The target was YdiV, an anti-FlhC(2)FlhD(4) factor from Enterobacteriaceae, possibly represented here by just one domain. The site was a mostly helical surface with an adjoining loop, and the binder was a 63-residue minibinder.

Target sequence: MHFSAFRLQQAIRNREFTPFYQPIVCATGGEVVGCEMLARWLHPQKGLLSAGNFIPAIEATGLGGALLRGLADEVCGDGQDLARSAGRRLMMTLNLSLSLVMTPLFRPHLLALSIRLEQAGMTPVFEITEREDIRAFPQAAVFRQLAAGGLRFAVDDFGTGHAGPASTVADRMIARTVSLARC

Starting binder: MTEKLKARVEAYVRLYKEEFKGNGPSPEAIEAFAKKVAEVAEEELGFTPEEAEDLARLVREER

The two are predicted to dock like this:
């Protein structure tokens, strides 16, 4: 599908994007240890669209930061509800492009999101989707600075999860699919 | 917990300033970052206007 920058910006402003969550379970014990946040588009005409339908266009138009910022309040609220329901701190993984990390004016927003998620009872982990060597200059220096500021990054993929969808009317924004984590 | 949060943000600001030491961004880039830090601190983290301005001042000051 093709979407213009103007249409994508409008969709962000109109809150047409919503977060969904895939559970992460311990591979050895099977207990839920966290979730992966996955953006979905509640398109007014096309219905619910998965990331593959729109994330390439978001990246091509440079709107990844605007999308993540547009979801931040819901993600923090959902994180609080999930952690409270679990009765303990949970991990939340969020996908993040390398180019967005390398954008200086976005970094304060990223730090704020990390802090708010921690306050909500989640441990955020930002998963970098590019498989570049992050030890190269200048990327390595930026990641060291952000890590010293408390951000956690993951650069390797974890194993594939088995999808097990479940939803209720109240939890429509929270998808029940399963990912496995190395414990 | 507000004091712990404030210290974490201040540490980040100082590390960002160190990123600029070798290359020296333009005065315009420094000002843009200072304004962004203050904006985020106040609007997203609940800092007072005075606390947010203190962070902006840290960005603007060379050390």
């Amino acid at each position: 599908m093709h979407f213009s920058a103007f249409r994508l910006q409008q969709a962000i402003r109109n809150r047409e994007f919503t977060p969904f969550y895939q559970p992460i379970v311990c591979a050895t014990g099977g207990e839920v240890v966290g979730c992966e946040m996955l953006a979905r588009w509640l398109h007014p005409q096309k219905g619910l669209l998965s990331a593959g339908n729109f994330i390439p266009a978001i990246e091509a138009t440079g709107l990844g930061g605007a999308l993540l910022r547009g979801l931040a309040d819901e993600v923090c609220g959902d994180g609080q509800d999930l952690a409270r329901s679990a009765g303990r701190r949970l991990m939340m993984t969020l996908n993040l492009s390398l180019s967005l990390v390398m954008t200086p004016l976005f970094r304060p927003h990223l730090l704020a999101l990390s802090i708010r998620l921690e306050q909500a009872g989640m441990t955020p982990v930002f998963e970098i989707t590019e498989r570049e060597d992050i030890r190269a200059f200048p990327q390595a220096a930026v990641f060291r600075q952000l890590a010293a500021g408390g951000l956690r990054f993951a650069v390797d993929d974890f194993g594939t999860g088995h999808a097990g969808p479940a939803s209720t009317v109240a939890d429509r924004m929270i998808a029940r699919t399963v990912s496995l984590a190395r414990c | 917990m507000t004091e712990k949060l404030k210290a974490r943000v201040e540490a980040y600001v100082r590390l960002y300033k160190e990123e600029f030491k070798g290359n020296g961004p333009s005065p315009e880039a420094i000002e843009a970052f200072a304004k962004k830090v203050a904006e985020v601190a106040e609007e997203e983290l609940g800092f007072t206007p005075e606390e947010a301005e203190d962070l902006a001042r840290l960005v603007r000051e060379e050390r």

All structures and outcomes below were computed, with nothing measured at the bench. Each mutant was built on and compared with the best design so far, which I call the reference. Substitutions are always in the binder, and any residue numbered above 63 belongs to the target.

The first mutant combined Y16R, E19D and E44S. In helix 1 of the binder, Y16 lay against target P104, while E19 formed a salt bridge with R107 and touched Q145. In helix 2, E44 hydrogen-bonded to H109. Under these substitutions, predicted affinity went down sharply. The mutant could not be placed reliably on the target. An arginine near R107 may have been repelled, but no single substitution could be blamed.

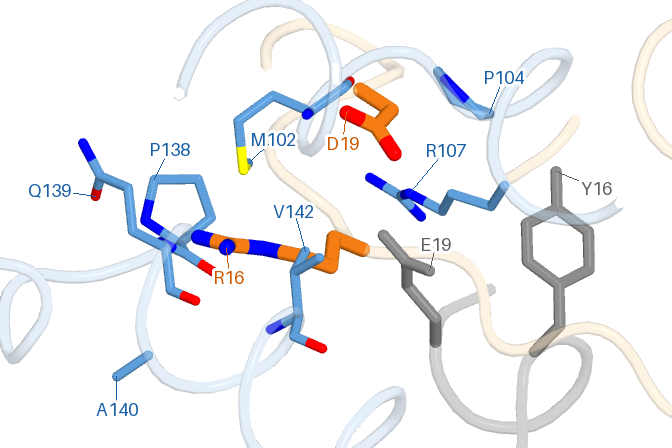
Y16R and E19D overlaid on the earlier pose near P104, R107 and V142, with old side chains gray, new ones orange and target residues blue. Only one of the repeated predictions is pictured each time, with dashes for its possible hydrogen bonds; a bond that most other predictions lack is treated as absent in the text.

V40Y changed a helix 2 valine that rested on target P108 and H109. The modelled grip loosened greatly, and no trustworthy binding geometry emerged. A tyrosine ring probably needed more room than there was between the helices.

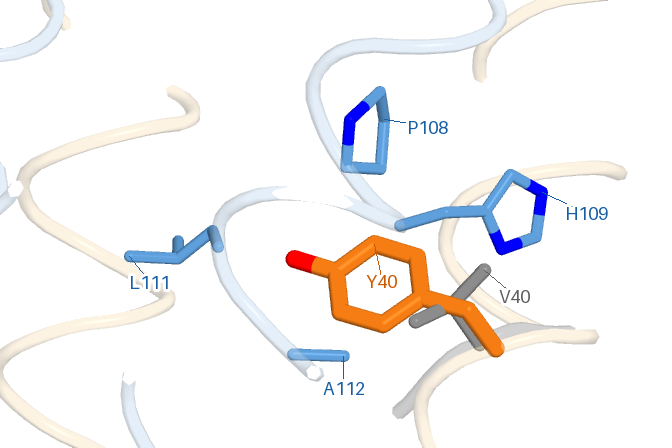
V40Y with target P108, H109, L111 and A112.

K36E reversed the charge of a helix 2 lysine that touched target P108 and H109 and sat near the positive R69. It neither helped nor hurt predicted binding, so it was not kept. E36 hydrogen-bonded to H109 but left P108, and binder E44 gained a salt bridge with R116. Relieving the like-charge pairing was apparently not enough, or was offset by lost packing.

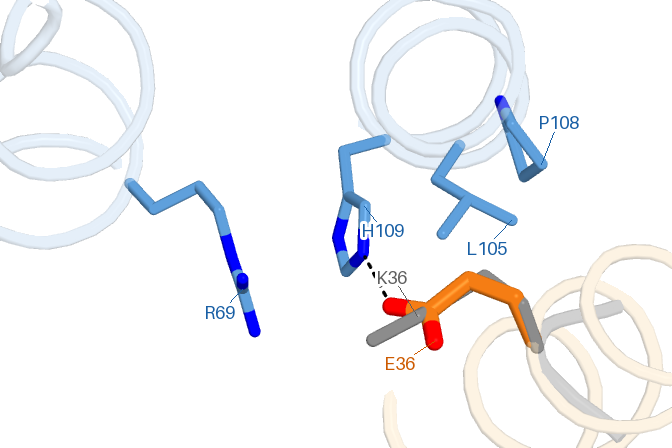
K36E with target R69, L105, P108 and H109.

A32G removed the helix 2 methyl group that met target L105. Predicted binding was worse. Glycine hardly reached L105, so the likely cost was a small hydrophobic contact, perhaps along with some helix stability.

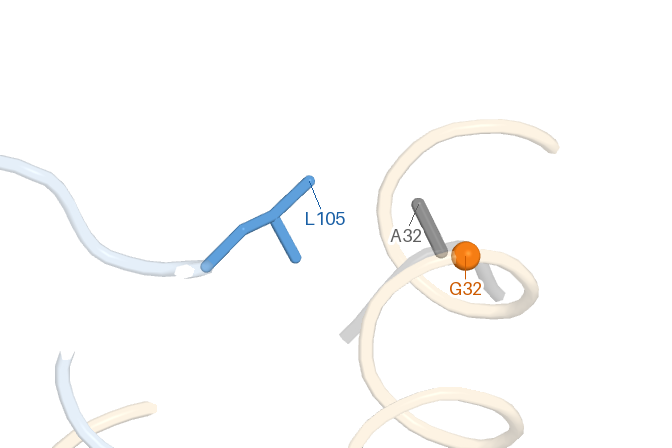
A32G beside target L105.

Next came R8L, E19T and V40K together. Binder R8 and E19 formed salt bridges with target E118 and R107 respectively, and V40 sat on P108 and H109. This mutant fell far short of the reference in predicted binding, and its position on the target was uncertain. Losing the ion pairs or pushing a charge into the snug valine site could each have contributed.

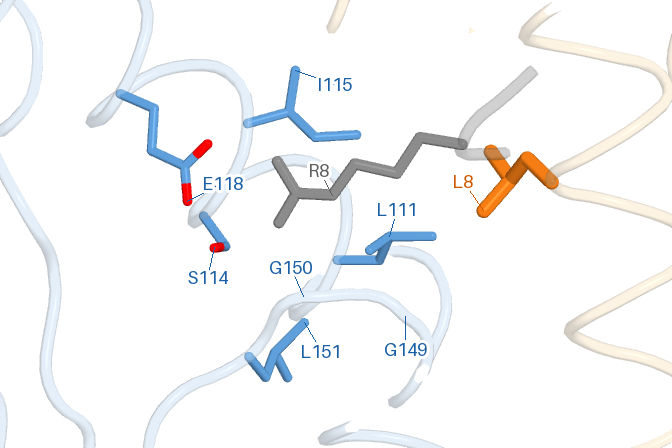
R8L overlaid on the earlier pose near target S114, I115 and E118.

Y16M replaced the helix 1 tyrosine lying against target P104. Predicted affinity went up substantially, and this mutant became the reference. M16 settled against R107 and P108, while binder F20 took over P104, Y12 reached G149 and E44 reached A112. A flexible, nonpolar side chain probably fitted beside the proline and the arginine's aliphatic stem better than a rigid ring, letting its neighbours seat more closely.

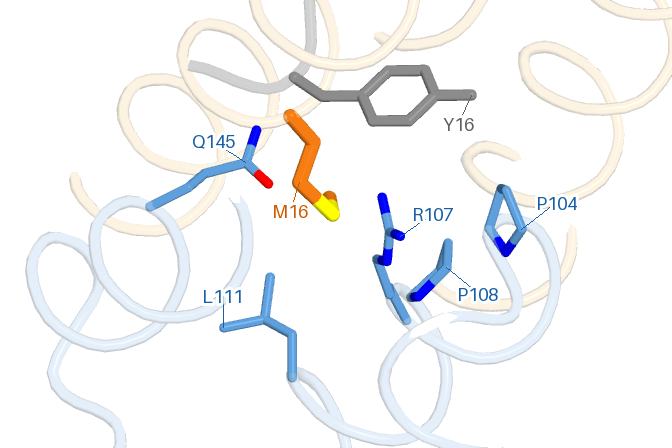
Y16M with target P104, R107, P108 and L111.

M16D then put an acid in place of that methionine on target R107 and P108. The computed grip loosened drastically, with no dependable placement of the binder. Although R107 is positive, this position seemed to need nonpolar reach, and a short carboxylate would be costly to bury.

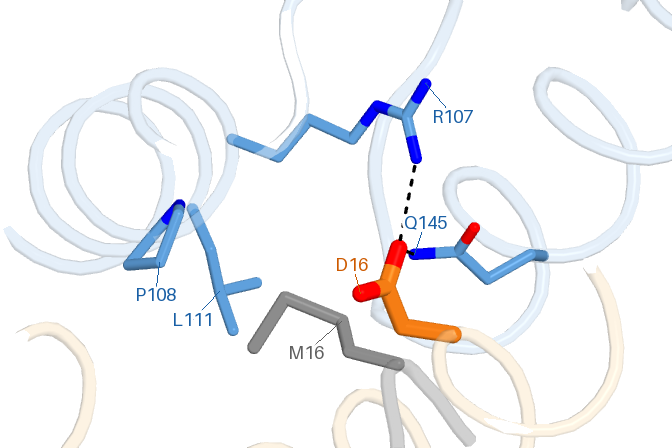
M16D with target R107, P108, L111 and Q145.

L45G removed the helix 2 leucine side chain that covered target A112 and I115. It hurt predicted binding badly, and the complex could no longer be modelled with confidence. The leucine probably anchored this end of the interface, and glycine may also have loosened the helix.

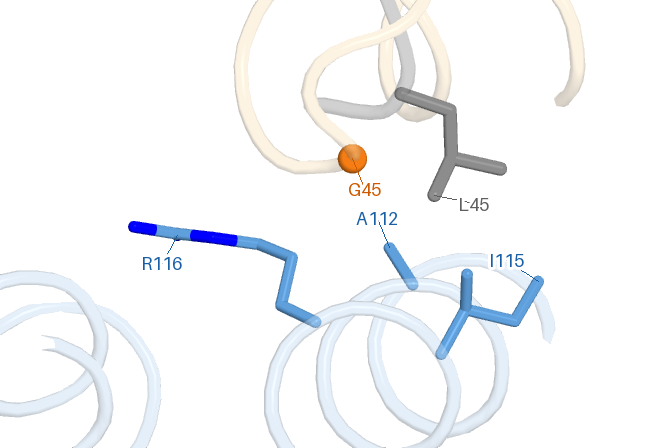
L45G with target A112, I115 and R116.

Another mutant carried A11K, Y12F and K36V. In the reference, binder A11 had no stable target contact and Y12 touched L111 and G149. K36 lay along L105, P108 and H109, hydrogen-bonding to the histidine and still close to R69. Predicted binding was better, and all three substitutions went into the new reference.

K11 hydrogen-bonded to the backbone of target A148, F12 nestled among R107, L111 and L146, and V36 kept P108 and H109 without the charge near R69. Binder M16 left P108 and gained L146, while V37 met P108 and R8 met I115. A more hydrophobic centre with a polar bond at its edge was a plausible explanation, though the credit could not be divided.

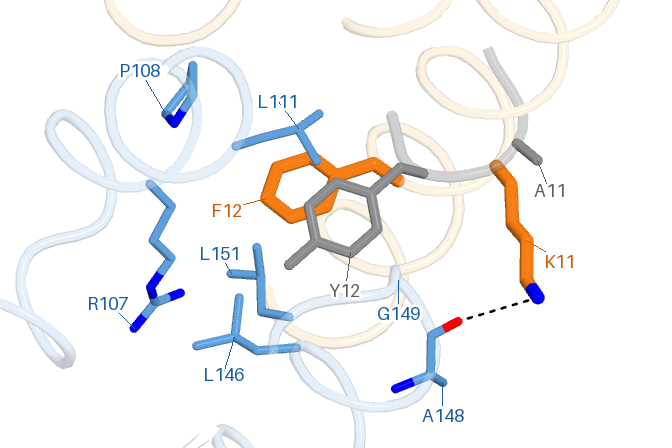
A11K and Y12F with target R107, L111, L146 and A148.

F33L trimmed the helix 2 phenylalanine that leaned on target L105 and P108. The mutant matched the reference in predicted binding and was not adopted. Leucine kept both partners, suggesting that hydrophobic bulk mattered here more than aromaticity. Elsewhere, binder F12 gained L151 and M16 lost Q145 and L146.

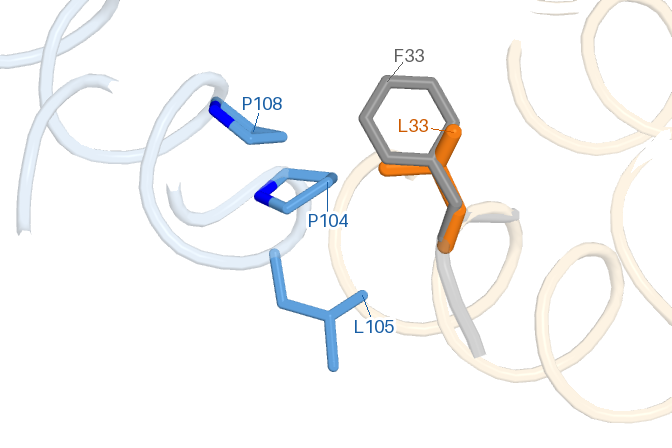
F33L with target P104, L105 and P108.

F33L was also tried with E19N and F20Y. Binder E19 paired with target R107 and touched V142, F20 only grazed P104, and F33 rested on L105 and P108. Predicted affinity held steady, so the reference stayed. N19 made only glancing contacts, Y20 sat more fully on P104, and L33 again kept its partners. Either the salt bridge was worth little or the other changes compensated.

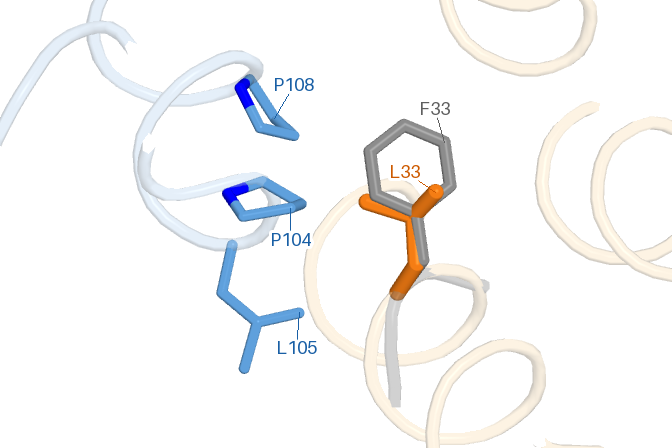
F33L from the combined mutant, with target P104, L105 and P108.

K11R, F12Y and V40I were each chemically conservative. Binder K11 bonded to the target A148 backbone, F12 contacted R107, L111 and L146, and V40 sat on P108 and H109. The modelled grip loosened greatly. R11 and I40 kept the same partners, but Y12 lost R107, and binder R8, L15 and M16 lost I115, A148 and Q145 respectively. These changes did not readily explain so large a drop. A restored hydroxyl or extra bulk at position 40 may have disturbed the fit, though tyrosine had been tolerated at position 12 earlier.

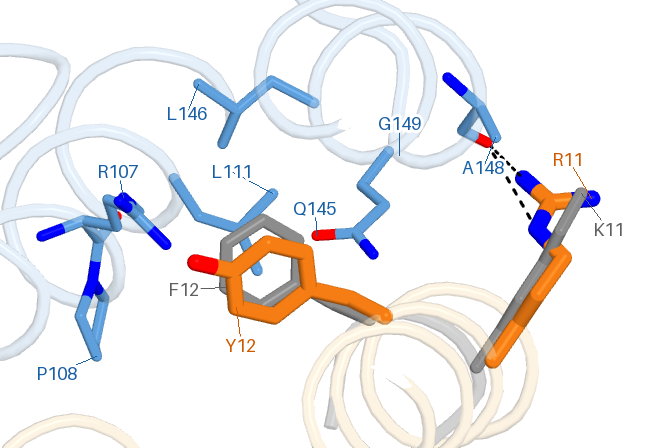
K11R and F12Y with target R107, L111, L146 and A148.

V9F, F12M and M16K all fell in helix 1. Binder V9 just brushed target L111 and I115, F12 lay among R107, L111 and L146, and M16 touched R107, Q145 and L146. The combination hurt predicted binding severely. The binder shifted, with F9 against P108, L111 and I115, M12 against L111, L146 and G149, and K16 scarcely reaching Q145. Binder K11 and L15 both let go of A148. The new ring may have wedged the helix aside, and a charge at position 16 was again suspect, but neither was isolated.

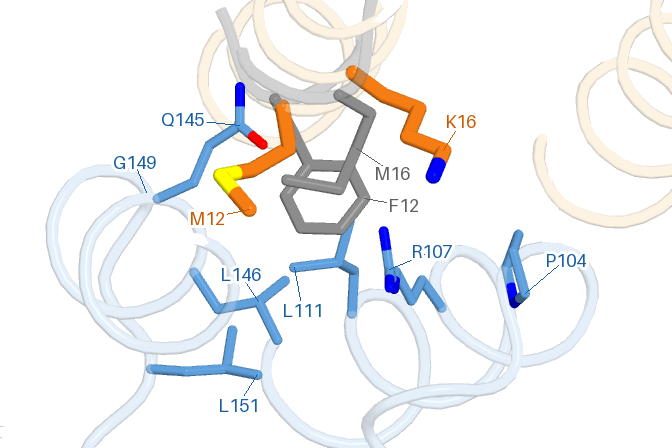
F12M and M16K with target R107, L111, Q145 and L146.

K11R returned alongside F12L and L15M. Binder K11 and L15 both engaged target A148, and F12 occupied its site by R107, L111 and L146. Predicted binding was essentially unaffected, and the mutant was set aside. R11 had no lasting contact, L12 touched L111 and G149, and M15 spanned Q145 and A148. In this combination at least, the backbone hydrogen bond and the ring appeared replaceable.

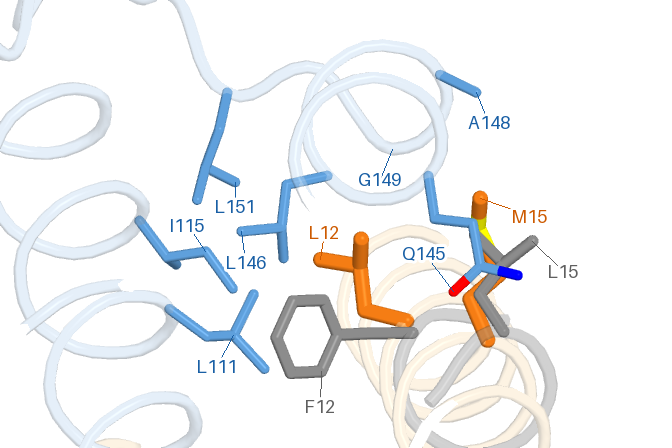
F12L and L15M with target L111, Q145, A148 and G149.

E19N was then tested alone, changing the glutamate that paired with target R107 and touched V142. It performed about as well as the reference in predicted binding and was not kept. N19 hydrogen-bonded to Q145 instead, which suggested that a neutral polar contact could stand in for the salt bridge.

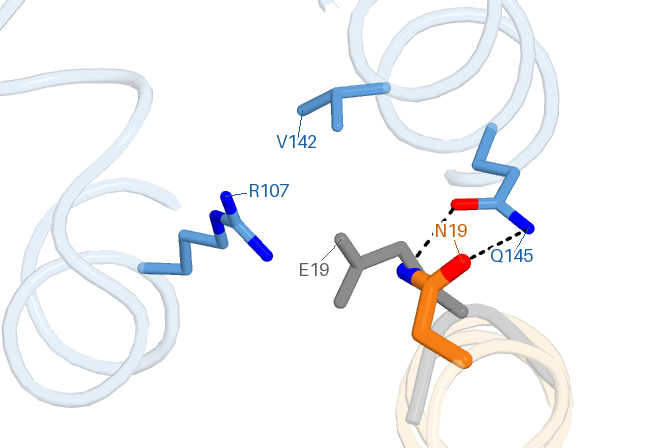
E19N with target R107, V142 and Q145.

The best design overall carried A11K, Y12F, Y16M and K36V. Its predicted binding was far better than that of the starting binder, and its interface was modelled with confidence.

Final binder: MTEKLKARVEKFVRLMKEEFKGNGPSPEAIEAFAKVVAEVAEEELGFTPEEAEDLARLVREER

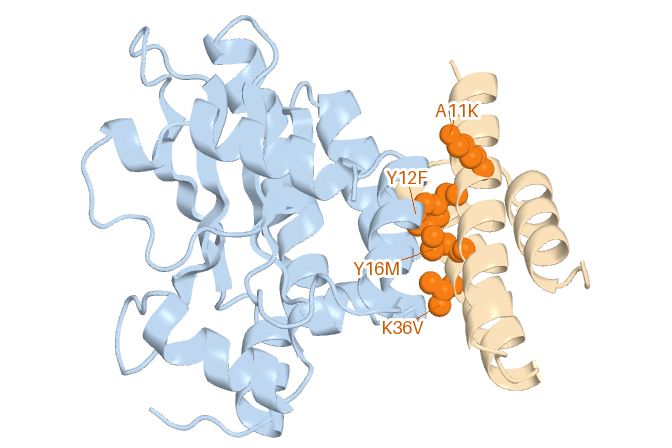
The final complex, with the target pale blue, the binder pale orange and side chains that differ from the start as orange spheres.

For this target, the predictions favored well-fitted nonpolar side chains along both binder helices. In helix 1, methionine at position 16, by target R107 and L146, gave the clearest gain. Position 12 suited phenylalanine against L111, with leucine tolerated in one combination. In helix 2, the models favored alanine at 32 and phenylalanine or leucine at 33 over L105, compact valines at 36 and 40 over P108 and H109, and leucine at 45 over A112 and I115.

Polar contacts looked more negotiable. Position 19 accepted glutamate or asparagine and the bond from K11 could be lost, while the bonds from R8 to E118 and from E44 to H109 were never tested alone. The predictions argued against glycine at 32 or 45, a bulky ring at 40 and charge at 16, where aspartate was damaging by itself and arginine and lysine appeared only in much weaker combinations.